Mutating an antibody Fv against a glutaredoxin-like protein

The target was a glutaredoxin-like protein from Chloroflexota: MSSDQINMYGTTWCGDCARSKRLLERLGVPYDWHNIEQDEKARAYVIEVNHGNRSVPTIVFPDGSVLVEPSDAELEKMVRAAGLK

The starting heavy chain (HC) and light chain (LC), each numbered sequentially, were: VH: QVQLQESGPGLVKPSETLSLTCTVSGFSVSSYYLHWVRQAPGKGLEWLGVIKHSGGTNYNTPFTSRLTISVDTSKNQFSLKLSSVTAADTAVYYCARMDRGVLDHWGQGTLVTVSS VL: EIVLTQSPDFQSVTPKEKVTITCRASQSVYKFLHWYQQKPDQSPKLLIKHTSQSVSGIPSRFSGSGSGTDFTLTINSLEAEDAATYYCQQNFDYPYTFGQGTKLEIK

Here is the predicted structure of the unmutated complex.
Amino acid sequence: MSSDQINMYGTTWCGDCARSKRLLERLGVPYDWHNIEQDEKARAYVIEVNHGNRSVPTIVFPDGSVLVEPSDAELEKMVRAAGLK
Amino acid sequence: QVQLQESGPGLVKPSETLSLTCTVSGFSVSSYYLHWVRQAPGKGLEWLGVIKHSGGTNYNTPFTSRLTISVDTSKNQFSLKLSSVTAADTAVYYCARMDRGVLDHWGQGTLVTVSS
Amino acid sequence: EIVLTQSPDFQSVTPKEKVTITCRASQSVYKFLHWYQQKPDQSPKLLIKHTSQSVSGIPSRFSGSGSGTDFTLTINSLEAEDAATYYCQQNFDYPYTFGQGTKLEIK
């Protein structure tokens, strides 16, 4: 389940999701956005990864690593560790 | 019929630990972010912290060393412990549920007085 | 930390008037600004979500507007039951914060 970009799963009502998006945009890091209220496959994936919960944001890196509900510091650290910035 | 109800001692001595429980019905504590908010007499609302689905917490800055929020899924309850209290911690304490980013249901609040 | 500053702190108002309350954020919270009403001796109640979205069971005279750092709660044709303290609240970044409150009283 890899891709060449970060895949961020979330909702439009989620402030934490908006904060993580703005961080990636500020860092100039591209990502694909998946609204789990509109995308049944994305929603099913988020629920599976989070053991039954719709925890947002769920952020998937190209190597398959997953961050769930990260702080900006945690997200930036992972982005840099993955060589994406 | 979503309901939240705070319970615990109304009087706590200085330097001791304030301990409150929120009992909920109409939803599972494991399915929502759960918050504590307080209000000192005659003052505004002060956000204390949240416990998330993962069990992770975020606390307001002045409380990071004194506050613990935890969940008991078997009793459908979540709790607040605030250590080393002073008179400044006298307030009405509210538990609240966050649904889709907003605090849509609140408990009735319980007054806790910190006094010798 | 994102500070929310409300104006005015207090306002004495006449029924049927239009009332506006403002909330200014110290940095952008985008649309993640919500309004709560608290009547004396009661718990806060959600009034407006995500800047301008209506809430079931809330009278249509309440509306919200704004974006980024500047937000407004409007009460079109105030009723006596609207005497309360109003709080804005942001959930864009931790710690989540409330404004200091705006108390409305009826003349």

All structures and outcomes described here were computed, and none was measured.

1. With LC Y30E applied in CDR-L1, predicted binding was greatly enhanced. The tyrosine had only rested against target R22, a helix residue. Glutamate kept that contact and added a salt bridge, so charge pairing probably explained the gain. This design became the parent.

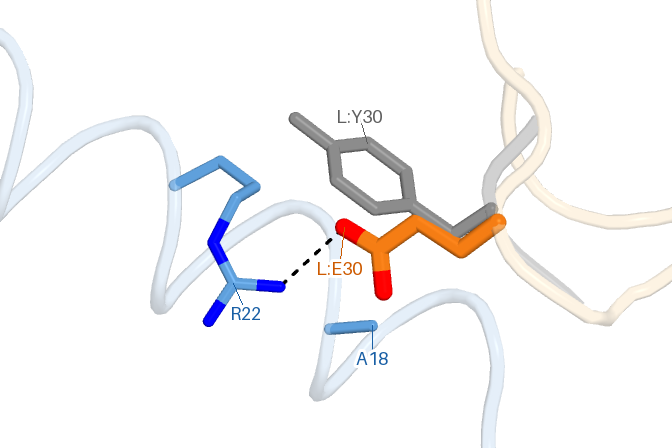
LC Y30E is shown near target A18 and R22, with the old side chain gray, the new one orange and target residues blue. Here and below, any dashes link polar atoms that lie close in one sampled model; the text follows the consensus of the predictions, so the two can differ.

2. The LC K31Y, H50Y and D93W substitutions sharply reduced predicted affinity. The tyrosines gained hydrogen bonds to the backbone of target T12 and W13, but tryptophan gave up the salt bridge to target R19. LC F32 also lost contact with target W13, and LC Y96 its bond to target D16. The losses apparently outweighed the gains, and the parent was kept.

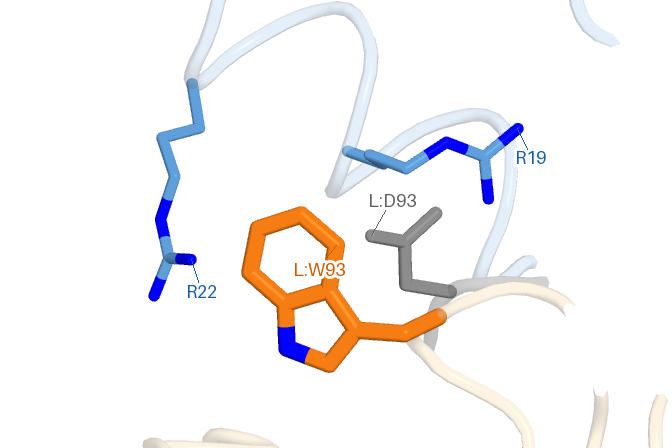
LC D93W is shown beside target R19 and R22.

3. With HC Y33R in place in CDR-H1, the target was predicted to be engaged better than by the parent. Tyrosine had hydrogen-bonded to target E69. Arginine formed salt bridges with both target D16 and E69 and bonded to the backbone of target V56, suggesting that a cation suited this acidic patch. HC S30 and H53 also gained bonds to target N53 and E69, respectively. The mutation was carried forward.

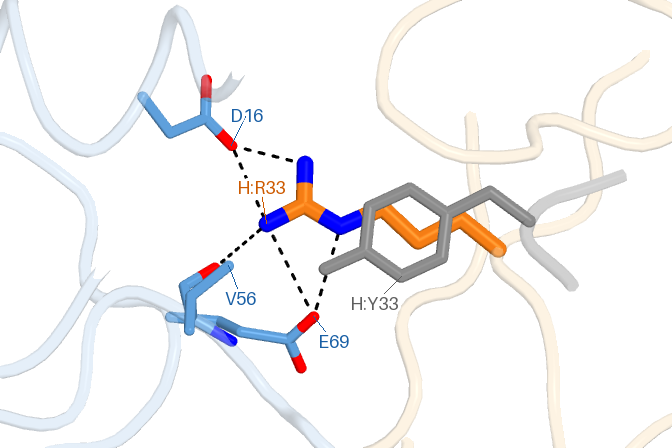
HC Y33R is shown with target D16, V56 and E69.

4. According to the model, HC S54N, HC R100Y and LC F32Y together likely diminished binding. HC positions 53 and 54 lost their backbone hydrogen bonds to target E69, a possible cause. HC Y100 still lay against target W13, while LC Y32 added a bond to the backbone of target T12. The individual effects could not be separated, and the parent stayed.

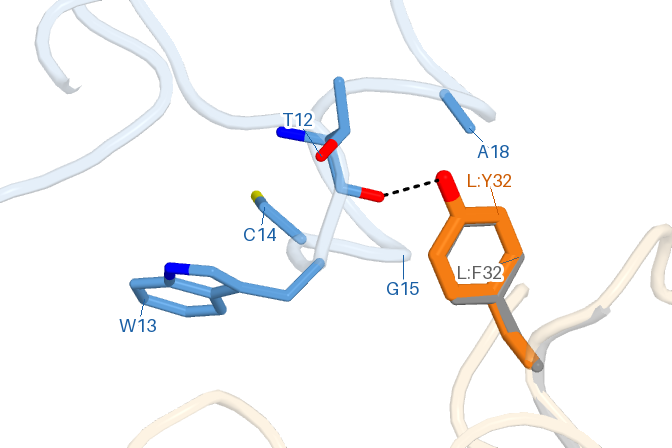
LC F32Y is shown with target T12, W13, C14, G15 and A18.

5. With HC R33A, LC H50Y and LC Y94W applied, predicted binding was greatly reduced. Alanine could make neither of the arginine's salt bridges, and several nearby backbone bonds disappeared, although HC K52 now paired with target E69. LC Y50 preserved the contacts with target W13, and LC W94 held target D16 but left target R19. Removing the arginine seemed the likeliest cause, and the design was dropped.

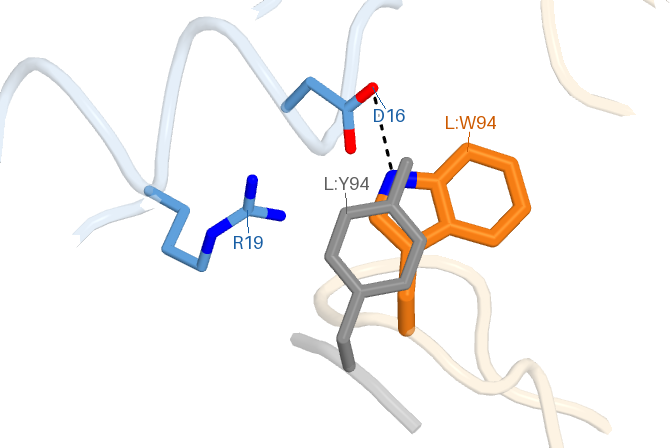
LC Y94W is shown beside target D16 and R19.

6. The LC F92Y substitution in CDR-L3 was about neutral for predicted affinity. Either ring lay against target A18 and R19, and the hydrogen bond to target R19 came from the binder's backbone. The extra hydroxyl found no evident partner, and phenylalanine was retained.

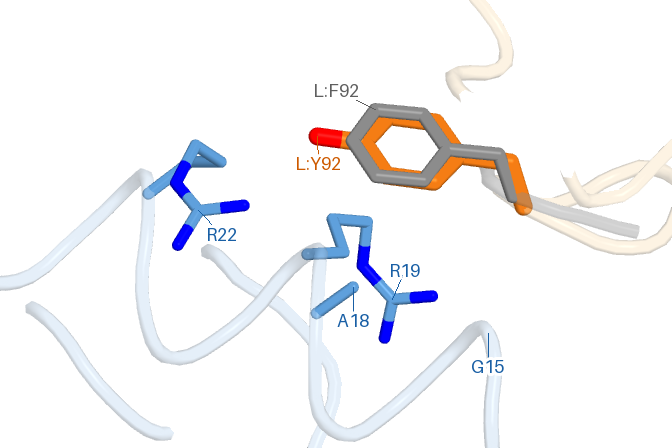
LC F92Y is shown with target G15, A18, R19 and R22.

7. With HC G101D, LC F32Y and LC N91S in place, the modelled Fv engaged the target better than the parent did. In CDR-H3, glycine had only grazed target W13, whereas aspartate fitted against target W13 and C14 and bonded to the backbone of target G15. LC Y32 kept the ring's packing and added a bond to the backbone of target T12. LC position 91 remained marginal. Either new bond may have helped, and all three mutations entered the parent.

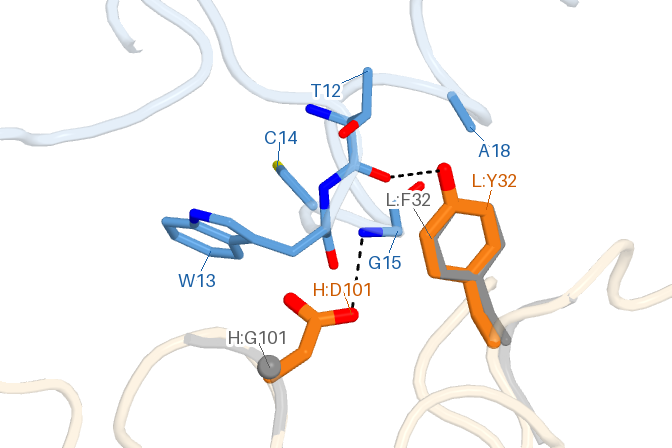
LC F32Y and HC G101D are shown with target T12 to G15 and A18.

8. The model indicated that LC Y32Q likely diminished binding severely. Tyrosine had covered target W13, C14, G15 and A18, of which glutamine reached only G15. Both this position and LC K31 lost their bonds to target T12. A flexible amide apparently could not replace the broad ring, so tyrosine stayed.

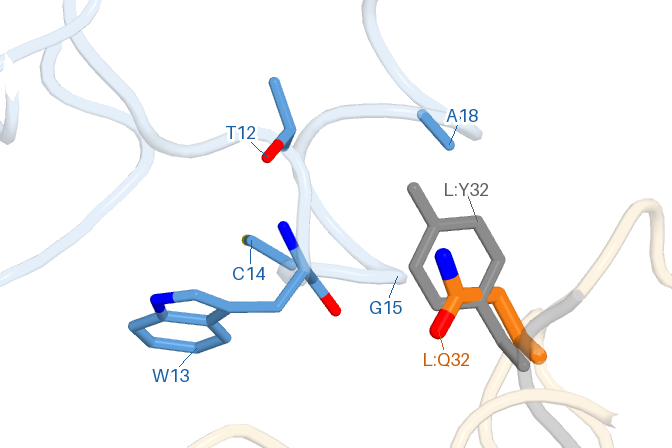
LC Y32Q is shown with target T12 to G15 and A18.

9. With HC R33F, HC R100E and LC E30L applied, expected binding fell steeply. The Fv could not be placed reliably, so its new contacts were unknown. The mutations removed the charges that had paired with target D16, E69 and R22 and reversed the one beside target W13, any of which could have mattered. None was kept.

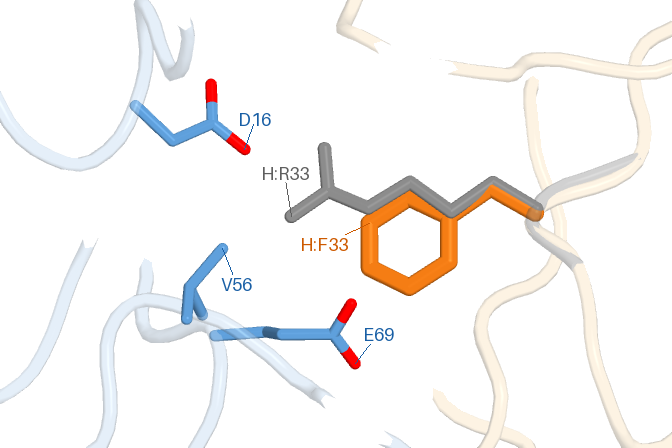
HC R33F is overlaid on the parent's pose near target D16, V56 and E69.

10. The HC R33I, HC D101P and LC Y94F substitutions greatly reduced predicted affinity. Again, no dependable binding arrangement emerged. In the parent, these side chains had bridged target D16 and E69, bonded to the backbone of target G15, and offered a hydroxyl to target D16. Nonpolar replacements presumably could not sustain that network, and the parent stood.

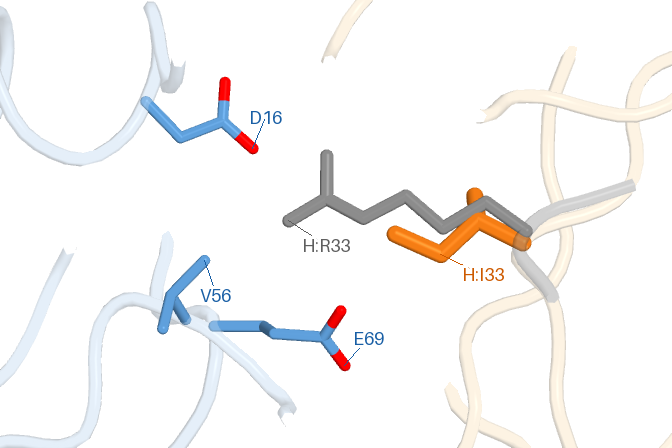
HC R33I is overlaid on the parent's pose near target D16, V56 and E69.

11. With HC R100K in place, the target was predicted to be engaged about as well as by the parent. Lysine leaned on target W13 as arginine had. Both are long, positive side chains that can lie along an indole ring, which may explain the tolerance. Arginine was retained.

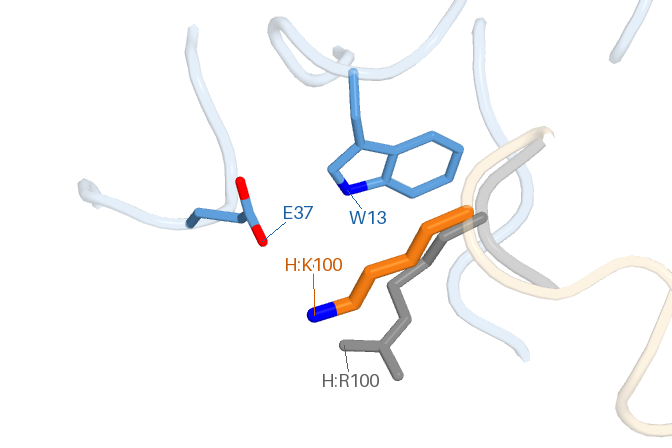
HC R100K is shown with target W13 and E37.

12. By the model's account, HC H53P, LC Y32I and LC S91N likely weakened binding greatly. Proline gave up the histidine's packing on target N53, S55 and E69 and its bonds to the last. Isoleucine touched only target G15, and the bonds to target T12 vanished. LC N91 made as little contact as serine had, pointing to the other two mutations as likelier causes. The design was discarded.

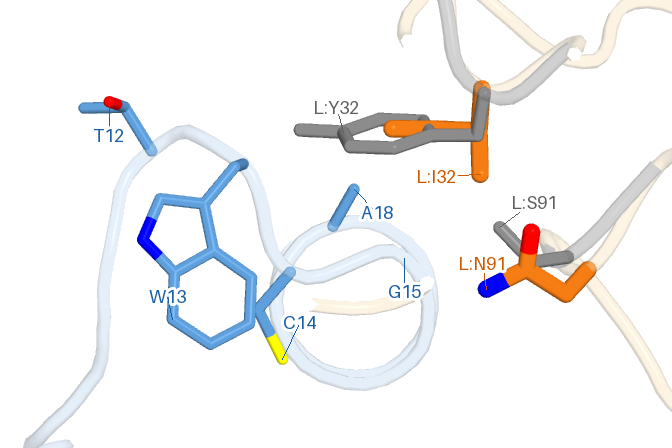
LC Y32I and S91N are shown with target T12 to G15 and A18.

13. With LC Y32T applied, computed binding was much reduced. Threonine contacted only target G15, and the bond to target T12 was lost. LC K31 also let go of target T12, as HC S54 did of target E69. A hydroxyl on a short side chain seemed no substitute for the ring's area and reach, and tyrosine remained.

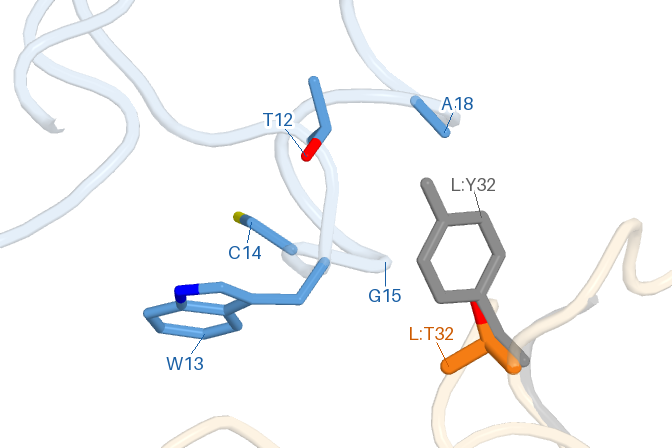
LC Y32T is shown with target T12 to G15 and A18.

14. The HC R33V, HC H53N and LC Y96D substitutions lowered predicted affinity by a wide margin. Valine lost both salt bridges, although asparagine bonded to target S55 and E69. LC D96 lost the bond to target D16, which it may also have repelled. Farther away, LC E30 lost its salt bridge to target R22. Poorer charge matching was a plausible explanation, and the parent was unchanged.

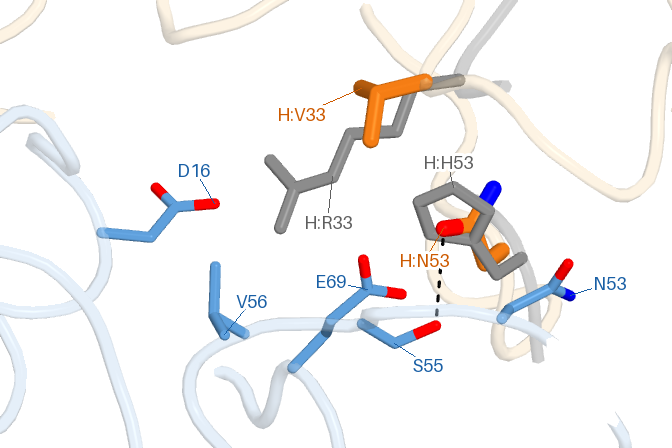
HC H53N and R33V are shown with target D16, N53, S55, V56 and E69.

15. With HC D101Y in place, modelled engagement was far worse than the parent's. Tyrosine lost the bond to the backbone of target G15, yet spread across target W13 to D16 and bonded to target D16 and the V56 backbone. These richer contacts did not explain the result, though the ring may have been too bulky for the site. Aspartate was kept.

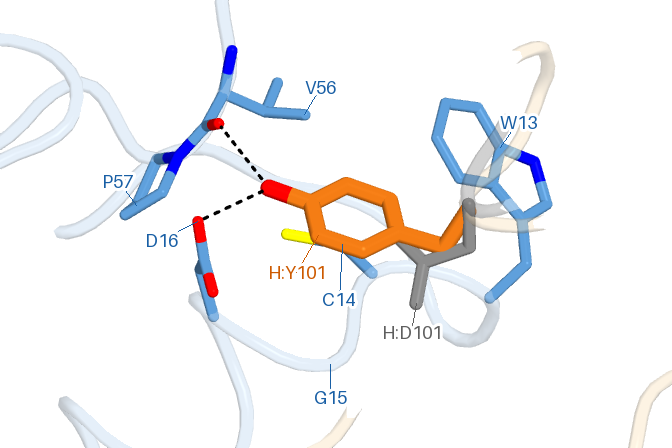
HC D101Y is shown with target W13 to D16, V56 and P57.

16. The model suggested that HC S31R in CDR-H1 likely had little effect on binding. Serine had scarcely reached target N53, while arginine bonded to it and to the backbone of target G52. The cost of ordering a long side chain may have offset these bonds. The mutation was not adopted.

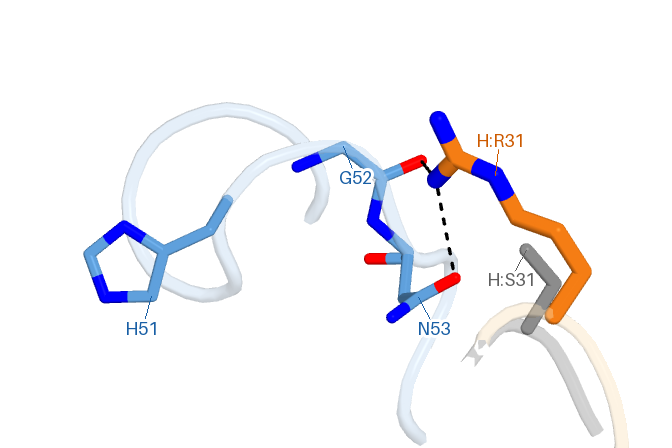
HC S31R is shown beside target H51, G52 and N53.

17. With LC K31R applied, predicted binding was essentially maintained. Both side chains could donate a hydrogen bond to the backbone of target T12, and arginine added no other contact. Lysine stayed.

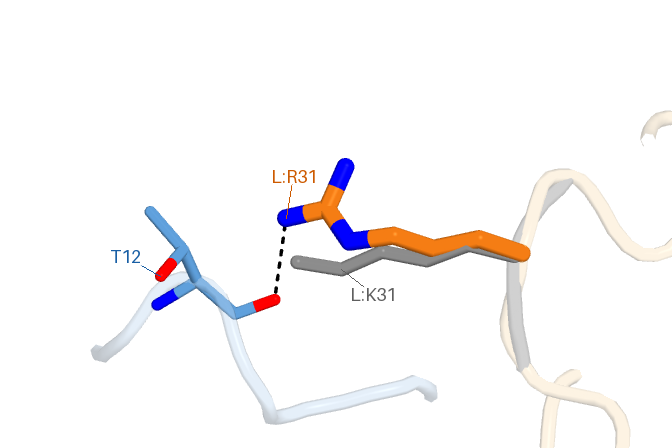
LC K31R is shown beside target T12.

18. The HC R33K, HC H53S and LC Y96I substitutions were together about neutral for predicted affinity. Lysine kept the salt bridges to target D16 and E69 but not the bond to target V56. HC positions 53 and 54 lost their bonds to target E69, and LC positions 94 and 96 theirs to target D16. Tolerance of these losses suggested that the charge at HC position 33 mattered more than the surrounding hydrogen bonds. The parent was retained.

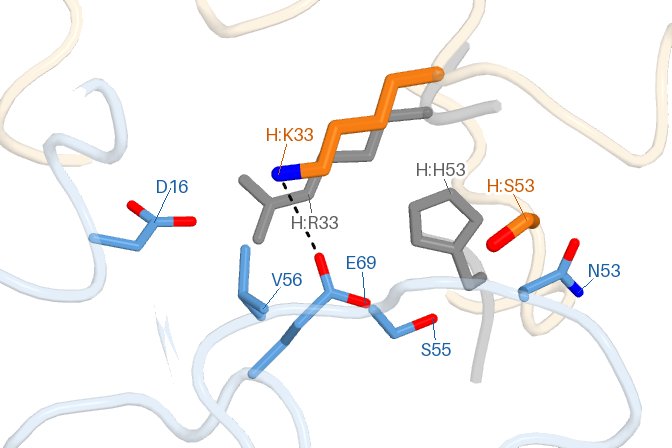
HC H53S and R33K are shown with target D16, N53, S55, V56 and E69.

Design 7 was the best overall and was predicted to bind far better than the start, with a confidently modelled interface. It carried HC Y33R and G101D with LC Y30E, F32Y and N91S: VH: QVQLQESGPGLVKPSETLSLTCTVSGFSVSSYRLHWVRQAPGKGLEWLGVIKHSGGTNYNTPFTSRLTISVDTSKNQFSLKLSSVTAADTAVYYCARMDRDVLDHWGQGTLVTVSS VL: EIVLTQSPDFQSVTPKEKVTITCRASQSVEKYLHWYQQKPDQSPKLLIKHTSQSVSGIPSRFSGSGSGTDFTLTINSLEAEDAATYYCQQSFDYPYTFGQGTKLEIK

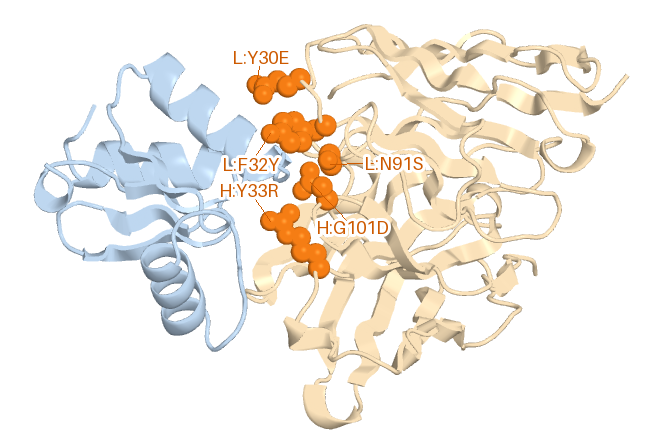
The final complex is shown with the target pale blue, the binder pale orange and the mutated side chains as orange spheres.

For this target, the predictions favored matched charges: a cation at HC position 33 between target D16 and E69, and glutamate at LC position 30 opposite target R22. LC D93 similarly paired with target R19, though its contribution was never isolated. Along target T12 to A18, they favored an aromatic ring at LC position 32 and aspartate over tyrosine at HC position 101. Arginine and lysine served about equally at HC position 100 and LC position 31, as did phenylalanine and tyrosine at LC position 92.

The predictions disfavored the nonaromatic residues tried at LC position 32 and every combination that removed the charge from HC position 33. Extra contacts alone were a poor guide, and the better designs kept the salt bridges and the ring packing together.